The target was the YbjN domain-containing protein of Corynebacterium sanguinis.

Target sequence: MAEHVTQDRIEALLTDLKLNHFRDSFDGMTRTGFPGLVCYFDVNPRGFKVTTHWLGAATTRHEAIELGLVLNQLNHELRHVRAHPVARGDGKTSVLFEAPFLTAGAVTDTQLRQVIEFYFSTIHRARDVLERRVPHLASKGFPR

Starting binder sequence: DFDPDKMTVEELIKFLKAAIKILEKKGKDSSFLEALLIEAEEYPDKPNYDPADVYNFAKSLIQ

Co-folded model of the target and the binder:
């Protein structure tokens, strides 16, 4: 049965996928994550948008130019998902992946799972390209 | 432990580091908490999340 997308439906799907998640009271968005990635689900009446913060950053102007060239090449290969450089107030450059999903108000559970799995597969590939092409900009991770 | 209504980003960072170690000792996936830790360290002054929600989430995972 096709129904409107809600944060509750997204959270139920994430549970079925065995992905840890929580809803943040700051913006009402459901968050999940993967190595080097934090994902945010922004639900609206026409569907939803998924945003993903790649946790690496460019810290110098040279690094920001290098990152921009890689993102431009990456965007030629991505389908539906776009990668954006984002200037920060501290002078660094971050990367967001974004995709809107316009469901015309309703989707089946099968359709919702398919589009979200497509999105997750795409951002994993995008992260892997970034970390191969610009490994010096990737987050260092947690020391053990 | 910490008071979630008054949780600072600095306190959250300390808790996340401990929680990640607990998950790893239990053989559980810590990657989301590791991502949240990196995010907290990069945006210590103006987080785009509620530190209390991240703390409660991390606490729920280690129980």
């Amino acid at each position: 049965m096709a129904e409107h997308v809600t944060q509750d439906r997204i959270e139920a799907l994430l549970t079925d996928l065995k992905l840890n998640h929580f809803r943040d009271s700051f913006d009402g968005m459901t968050r999940t994550g993967f190595p080097g990635l934090v994902c945010y689900f922004d639900v609206n009446p026409r569907g939803f948008k998924v945003t993903t913060h790649w946790l690496g950053a460019a810290t110098t102007r040279h690094e920001a130019i290098e990152l921009g060239l890689v993102l431009n090449q990456l965007n030629h290969e991505l389908r539906h998902v776009r990668a954006h450089p984002v200037a920060r107030g501290d002078g660094k450059t971050s990367v967001l992946f974004e995709a809107p999903f316009l469901t015309a108000g309703a989707v089946t559970d099968t359709q919702l799972r398919q589009v979200i799995e497509f999105y997750f597969s795409t951002i994993h590939r995008a992260r892997d390209v970034l970390e191969r092409r610009v490994p010096h900009l990737a987050s260092k991770g947690f020391p053990r | 432990d910490f008071d979630p209504d008054k949780m600072t980003v600095e306190e959250l960072i300390k808790f996340l580091k401990a929680a990640i170690k607990i998950l790893e000792k239990k053989g559980k996936d810590s990657s989301f908490l590791e991502a949240l830790l990196i995010e907290a360290e990069e945006y210590p002054d103006k987080p785009n999340y509620d530190p209390a929600d991240v703390y409660n989430f991390a606490k729920s995972l280690i129980q």

All structures and outcomes here were computed rather than measured, and experiments might show different effects on binding.

The first trial changed the binder's isoleucine 38 to glutamate, lysine 46 to phenylalanine and tyrosine 49 to phenylalanine. Ile38, in helix 2, lay against target Leu55 and Ser139, while the two loop residues made little contact. The edits were predicted to reduce binding. Glu38 gained a hydrogen bond to target Ser139 and Phe46 reached target His53 and Leu96, but helix 1 lost contacts with target Phe142 and Arg144, possibly outweighing those gains.

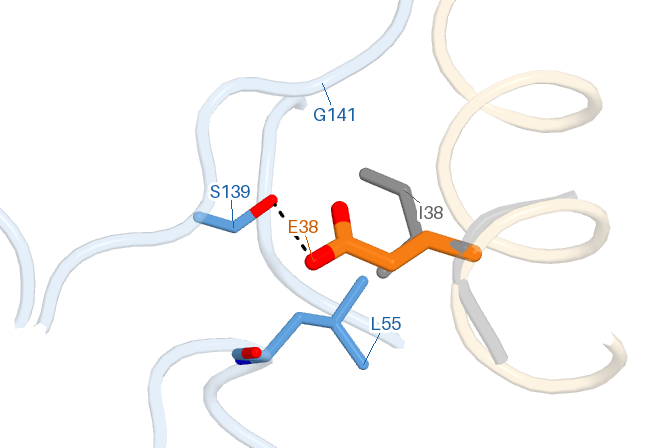
Isoleucine 38 to glutamate beside target Leu55 and Ser139, with the old side chain gray, the new orange and target residues blue. In every panel, a dashed line is a polar contact in that particular model; the text counts only contacts that most of the models share.

The second trial repeated isoleucine 38 to glutamate and lysine 46 to phenylalanine, adding asparagine 48 to lysine. The backbone of loop residue Asn48 hydrogen-bonded to target Arg31. The predicted outcome was essentially unchanged affinity, and the starting design remained the running best. That bond survived, as backbone bonds can, and the new contacts at 38 and 46 recurred, perhaps offset by lost polar links to target Arg88 and Ser94.

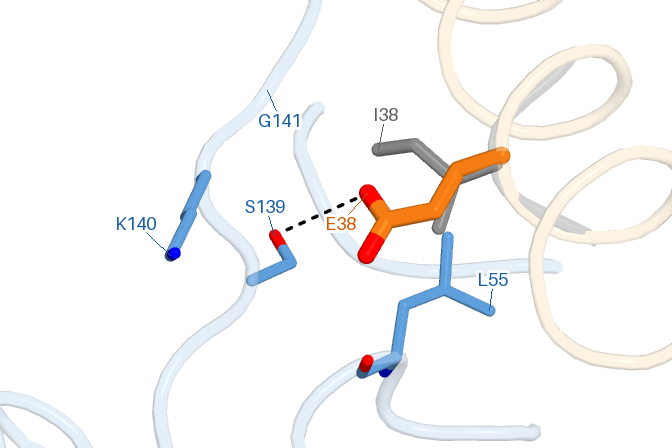
Isoleucine 38 to glutamate near target Leu55, Ser139 and Lys140.

The third trial changed phenylalanine 32 to leucine, isoleucine 38 to valine and tyrosine 43 to phenylalanine. Phe32, in helix 2, rested on target Asn20, Phe22 and Arg31 through Gly33; loop residue Tyr43 met target His53 and Arg88 and hydrogen-bonded to Ser94. In silico, this was a large downgrade. Leu32 reached only Asn20 and Thr32, Val38 lost target Ser139 and Phe43 lost the hydrogen bond. Smaller side chains probably left the interface underfilled.

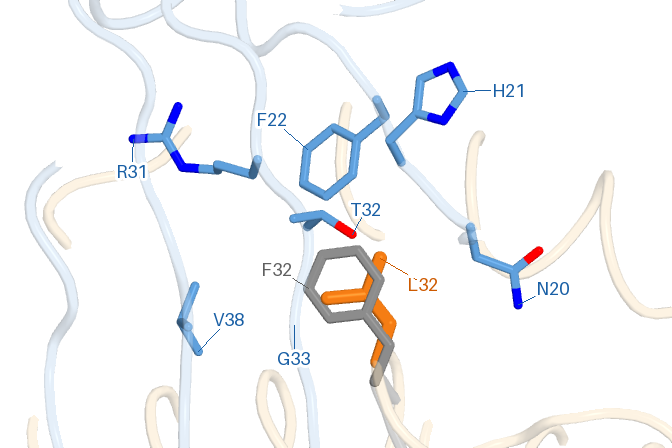
Phenylalanine 32 to leucine among target Asn20, Phe22, Thr32 and Gly33.

The fourth trial changed serine 31 to lysine, glutamate 39 to glutamine and aspartate 53 to asparagine. In helix 2, Ser31 touched target Pro35 and Glu39 hydrogen-bonded to target Tyr40 and His53. Asp53, in helix 3, bonded to target Ser25, close to the like-charged Asp24. Following these edits, modelled binding was severely impaired. No reliable bound arrangement emerged, leaving the cause unresolved.

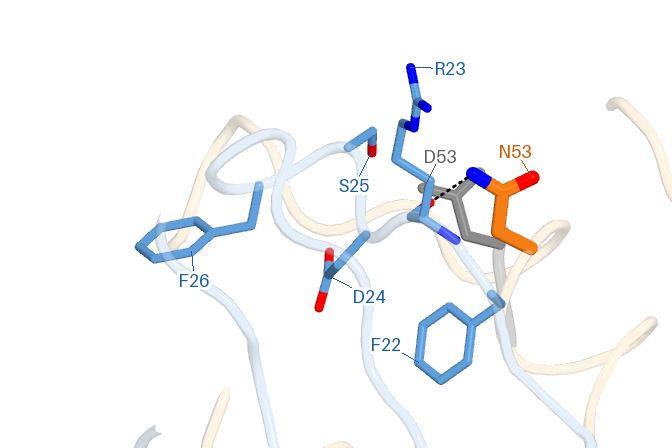
Aspartate 53 to asparagine near target Phe22, Asp24 and Ser25.

The fifth trial combined tyrosine 43 to phenylalanine, aspartate 50 to serine and aspartate 53 to serine. Like Asp53, loop residue Asp50 bonded to target Ser25, and its backbone bonded to target Asp24. Predicted binding went up, and all three edits entered the running best. Both serines preserved the hydrogen bonds, and Phe43 stayed against target His53 and Arg88. Removing negative charge near Asp24 plausibly helped, although asparagine had also done so at 53, in different company, without a gain.

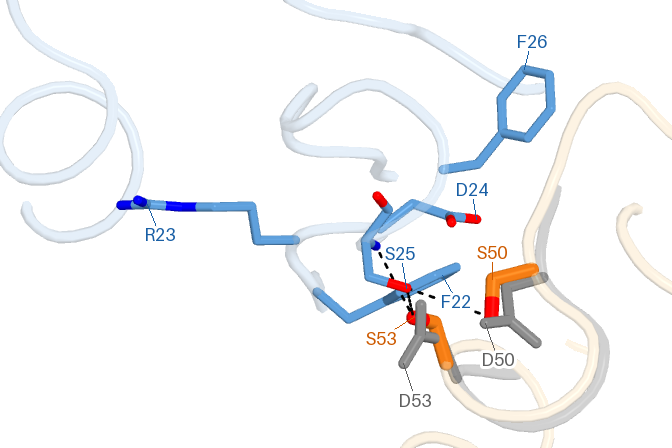
Aspartate 50 to serine and aspartate 53 to serine beside target Asp24 and Ser25.

The sixth trial changed phenylalanine 32 to valine, alanine 35 to lysine and phenylalanine 57 to proline. Ala35, in helix 2, grazed target Phe34, Leu37, Val38 and Leu55; Phe57, in helix 3, covered target Asn20 through Phe22. Binding was predicted to be greatly reduced. The binder could not be placed with confidence. Losing both rings, burying a charge or disrupting a helix with proline could each have contributed.

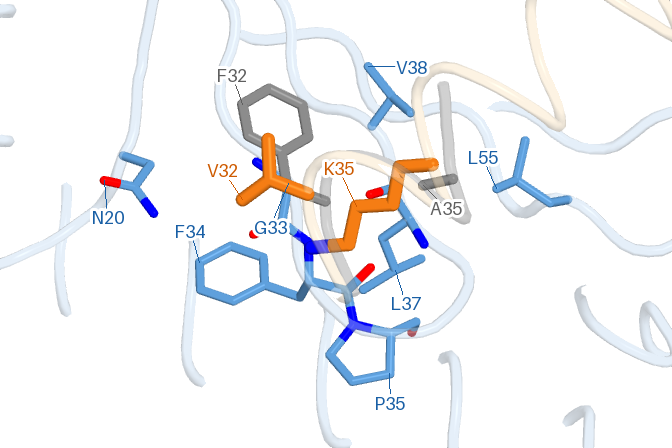
Phenylalanine 32 to valine and alanine 35 to lysine, overlaid on the earlier pose near target Gly33, Phe34 and Val38.

The seventh trial changed isoleucine 20 to methionine, phenylalanine 32 to alanine and glutamate 42 to arginine. Ile20, in helix 1, touched target Phe142, and Glu42, in helix 2, formed a salt bridge with target Arg88. The predicted outcome was a large loss of affinity. Without a dependable structure, the emptied space at 32 and charge repulsion from Arg88 remained only candidate explanations.

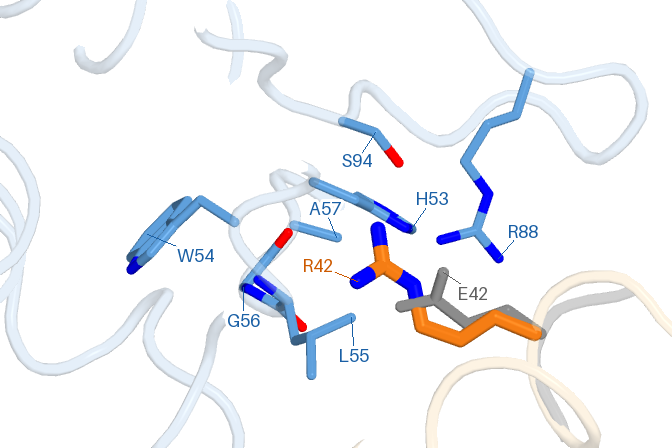
Glutamate 42 to arginine, overlaid on the earlier pose near target Leu55 and Arg88.

The eighth trial paired glutamate 42 to arginine with leucine 36 to histidine and proline 47 to glutamate. Leu36, in helix 2, contacted target Phe22, and loop residue Pro47 brushed target Phe26. Computationally, this looked like a major downgrade. Arg42 abandoned Arg88 for the backbones of target Leu55 and Leu137, while His36 sat against target Phe22 and Val38. The charge reversal, or a polar ring in hydrophobic surroundings, may have been costly.

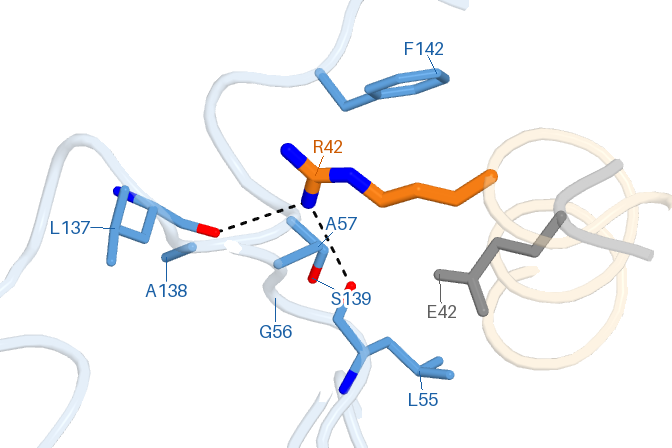
Glutamate 42 to arginine near target Leu55 and Leu137.

The ninth trial changed phenylalanine 32 to leucine, glutamate 42 to asparagine and phenylalanine 57 to alanine. Both rings had flanked target Phe22. After these edits, the modelled complex showed badly impaired binding. Its geometry was uncertain, but stripping the aromatic cover from Phe22 was a plausible cause.

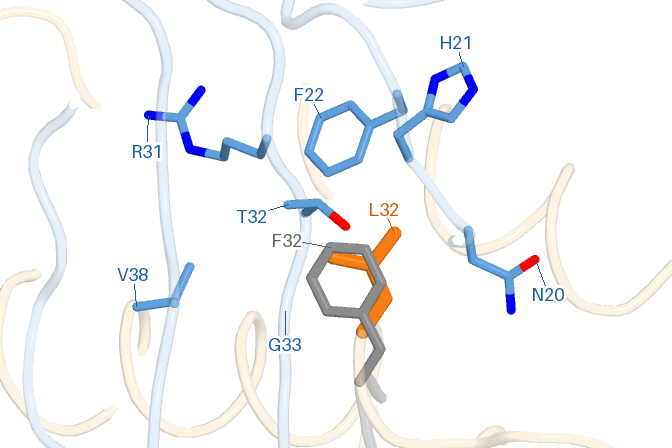
Phenylalanine 32 to leucine beside target Asn20, Phe22 and Thr32.

The tenth trial changed serine 30 to tryptophan, serine 53 to tyrosine and phenylalanine 57 to tryptophan. Ser30, in helix 2, had no stable partner, whereas Ser53 nestled against target Phe22, Asp24 and Ser25. Predicted binding fell sharply. Trp30 reached target Arg144 and Trp57 added a bond to the backbone of target His21. However, Tyr53 retained only Ser25, and binder Ser50 lost its bond to that residue, suggesting that the site was too tight for a ring.

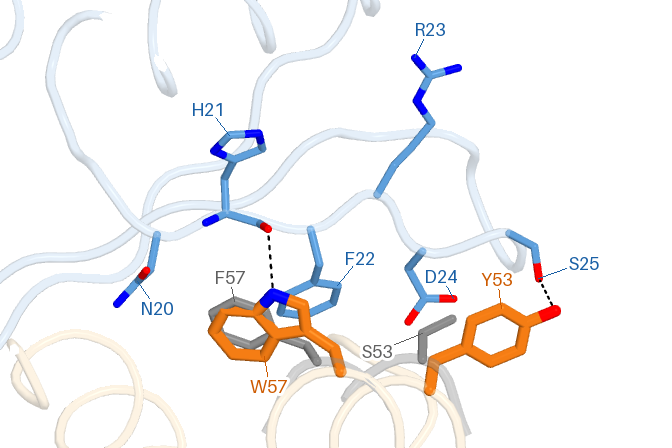
Serine 53 to tyrosine and phenylalanine 57 to tryptophan along target Asn20 through Ser25.

The eleventh trial changed phenylalanine 32 to glutamine, isoleucine 38 to leucine and glutamate 42 to arginine. These helix 2 residues had contacted target Phe22, Leu55 and Arg88, respectively. The prediction was much weaker binding. No trustworthy pose was found, though a polar amide probably replaced the broad ring at 32 poorly.

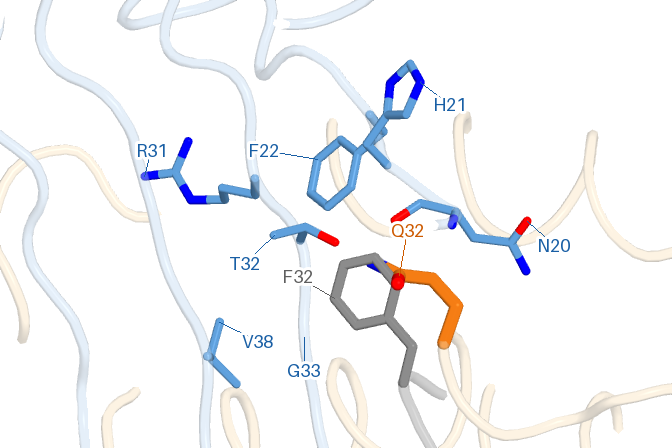
Phenylalanine 32 to glutamine near target Phe22, Arg31 and Gly33.

The twelfth trial changed serine 30 to arginine, tyrosine 49 to arginine and serine 50 to phenylalanine. Tyr49 skimmed target Asp24, Phe26 and Arg31, and Ser50 bonded to Asp24 and Ser25. The computed outcome was a substantial loss of affinity. Neither arginine found a lasting partner, Phe50 traded its hydrogen bonds for contact with Phe26, and binder Asn48 released Arg31. The loop had probably lost its anchoring.

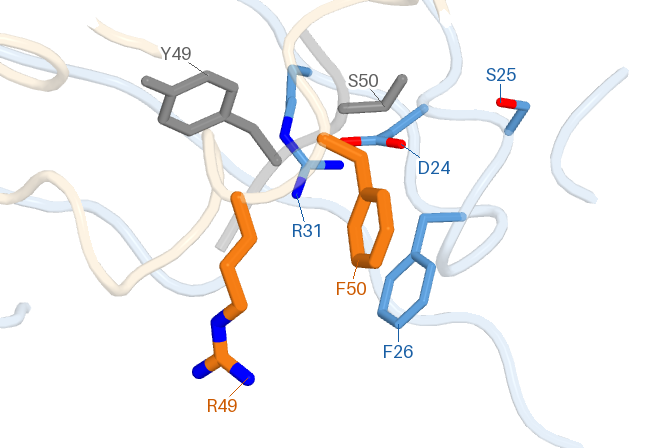
Serine 50 to phenylalanine and tyrosine 49 to arginine near target Asp24, Ser25 and Phe26.

The thirteenth trial changed glutamate 24 to glutamine, phenylalanine 32 to tyrosine and leucine 61 to tyrosine. Glu24, in helix 1, formed a salt bridge with target Arg144; Leu61, in helix 3, touched target Asn20. In silico, the variant was a downgrade. Tyr32 bonded to the backbone of target Thr32 and Tyr61 to Asn20. These additions apparently did not repay the loss of the salt bridge and of binder Glu39's hydrogen bonds.

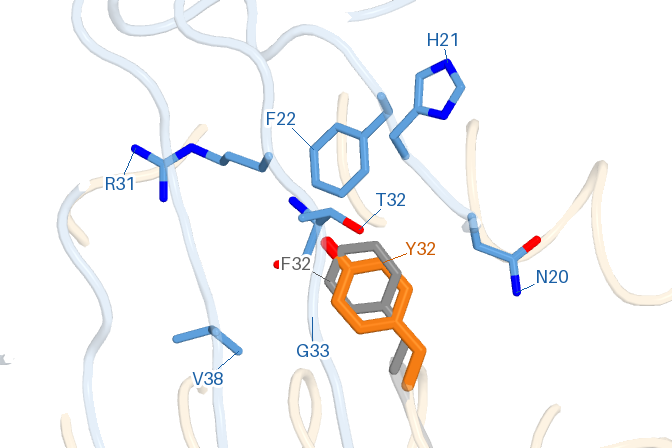
Phenylalanine 32 to tyrosine beside target Phe22, Thr32 and Gly33.

The fourteenth trial changed phenylalanine 32 to methionine, leucine 36 to methionine and asparagine 48 to isoleucine. The first two had pressed on target Phe22, and the third had bonded to target Arg31. Following the edits, predicted binding was strongly impaired. Met32 kept most of its partners, but Met36 scarcely reached Phe22 and Ile48 lost the backbone bond. Contacts shifted along helix 2, suggesting that it had been unseated.

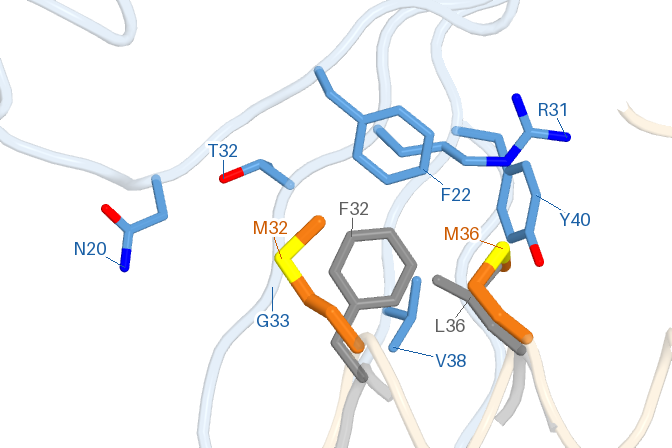
Phenylalanine 32 to methionine and leucine 36 to methionine near target Phe22 and Arg31, with the old binder overlaid on the new pose.

The fifteenth trial combined lysine 21 to isoleucine, phenylalanine 32 to methionine and glutamate 39 to phenylalanine. Lys21, in helix 1, lay on target Phe142, and Glu39 bonded to target Tyr40 and His53. Predicted binding stayed about level, and the running best was retained. Ile21 kept its contact, Met32 covered most of the ring's footprint, and Phe39 lay against target Val38, His53 and Leu55. Hydrophobic contact may have replaced the hydrogen bonds, and methionine at 32 seemed unlikely to explain the previous loss alone.

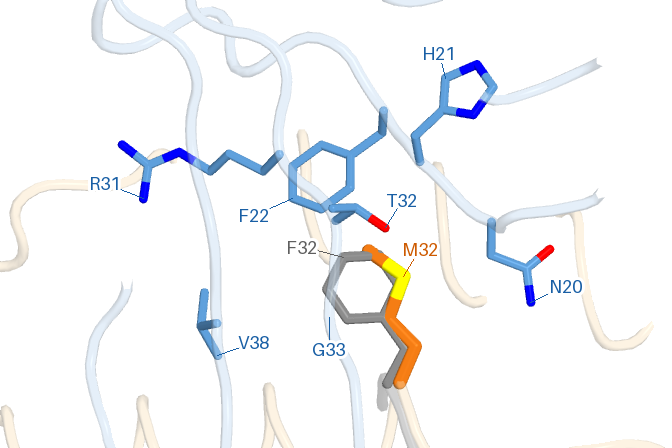
Phenylalanine 32 to methionine among target Asn20, His21, Phe22 and Gly33.

The sixteenth trial changed phenylalanine 43 to asparagine, tyrosine 49 to arginine and serine 50 to threonine. Of these loop residues, Phe43 had rested on target His53 and Arg88, and Ser50 had bridged target Asp24 and Ser25. Binding was predicted to drop steeply. Asn43 bonded only to the backbone of target Gly89, Arg49 was again unpartnered, and Thr50 bonded only to Asp24. The loop probably lost its hold at both ends.

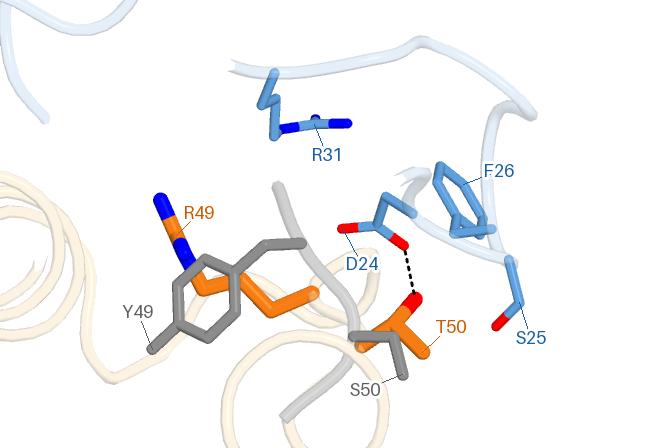
Serine 50 to threonine and tyrosine 49 to arginine beside target Asp24, Ser25 and Phe26.

The seventeenth trial changed glutamate 24 to leucine, phenylalanine 32 to tyrosine and leucine 61 to glutamine, at positions that had contacted target Arg144, Phe22 and Asn20, respectively. The predicted outcome was a loss of affinity. Leu24 touched target Phe142 and Arg144 without a salt bridge, Gln61 bonded to Asn20, and Tyr32 again gained target Thr32's backbone while losing Arg31. As in the thirteenth trial, the missing charge or the added hydroxyl could have been responsible.

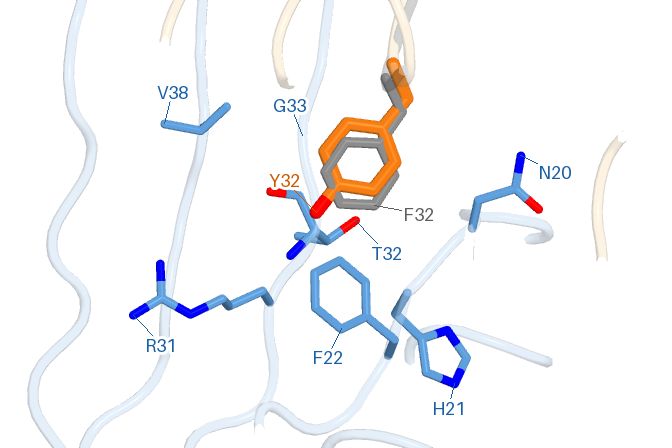
Phenylalanine 32 to tyrosine near target Phe22, Arg31 and Thr32.

The eighteenth trial changed lysine 46 to phenylalanine, proline 47 to arginine and tyrosine 49 to phenylalanine. Lys46 had no consistent partner, and the other two only grazed the target around Phe26. In silico, this was an upgrade, and all three edits joined the running best. Phe46 settled on target Tyr40, His53 and Leu96, and Arg47 also met Tyr40, despite the like-charged target Arg31 nearby. Phe49 remained peripheral, and binder Glu42 lost its salt bridge. Fuller coverage of the target's strands probably helped, although Phe46 had brought no gain in earlier combinations.

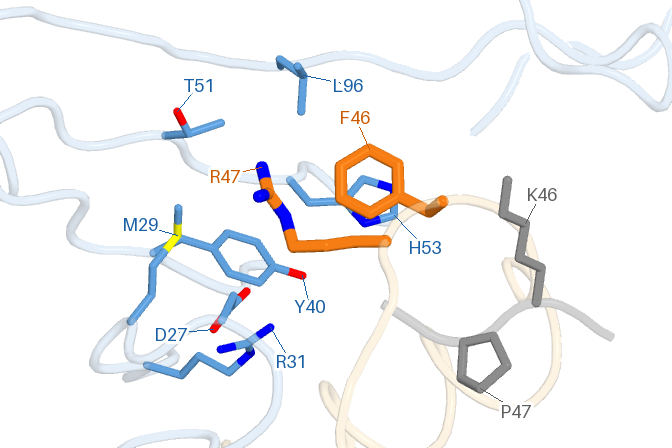
Lysine 46 to phenylalanine and proline 47 to arginine near target Arg31, Tyr40, His53 and Leu96, with the old binder overlaid on the new pose.

This design was the overall best, with a confidently modelled interface and predicted binding far better than at the start. It carried Phe43, Phe46, Arg47, Phe49, Ser50 and Ser53.

Final binder sequence: DFDPDKMTVEELIKFLKAAIKILEKKGKDSSFLEALLIEAEEFPDFRNFSPASVYNFAKSLIQ

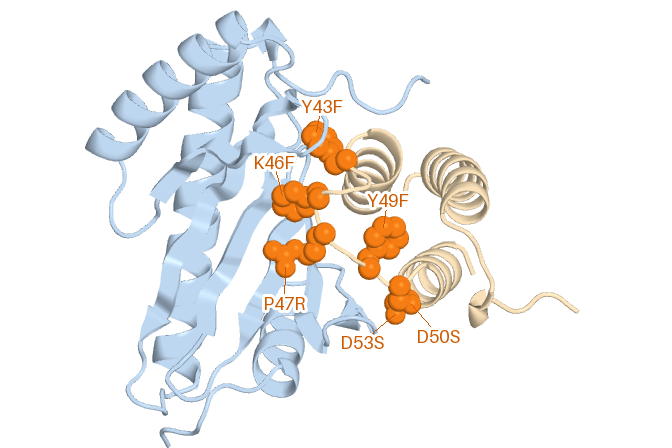
The final complex, with the target pale blue, the binder pale orange and side chains that differ from the start as orange spheres.

Although no edit was tested alone, the predictions favored a hydrophobic cluster of binder Phe32, Leu36, Val54 and Phe57 around target Phe22, with methionine tolerated at 32 in one combination. They favored aromatic rings at binder positions 43 and 46 around target His53, and small, neutral hydrogen-bonding residues at 50 and 53 beside target Asp24 and Ser25. Binder Glu39 bonded to target Tyr40 and His53, although phenylalanine was also accommodated there. Binder Ile20 and Leu37 lay against target Phe142, while Glu24 and Glu34 paired with target Arg144.

The predictions disfavored combinations that put a smaller or more polar residue at binder position 32, replaced Phe57, enlarged Ser50 or Ser53, neutralized Glu24 or placed arginine at 49. Replacing Glu42 also always accompanied predicted losses, even though its salt bridge was absent from the best design.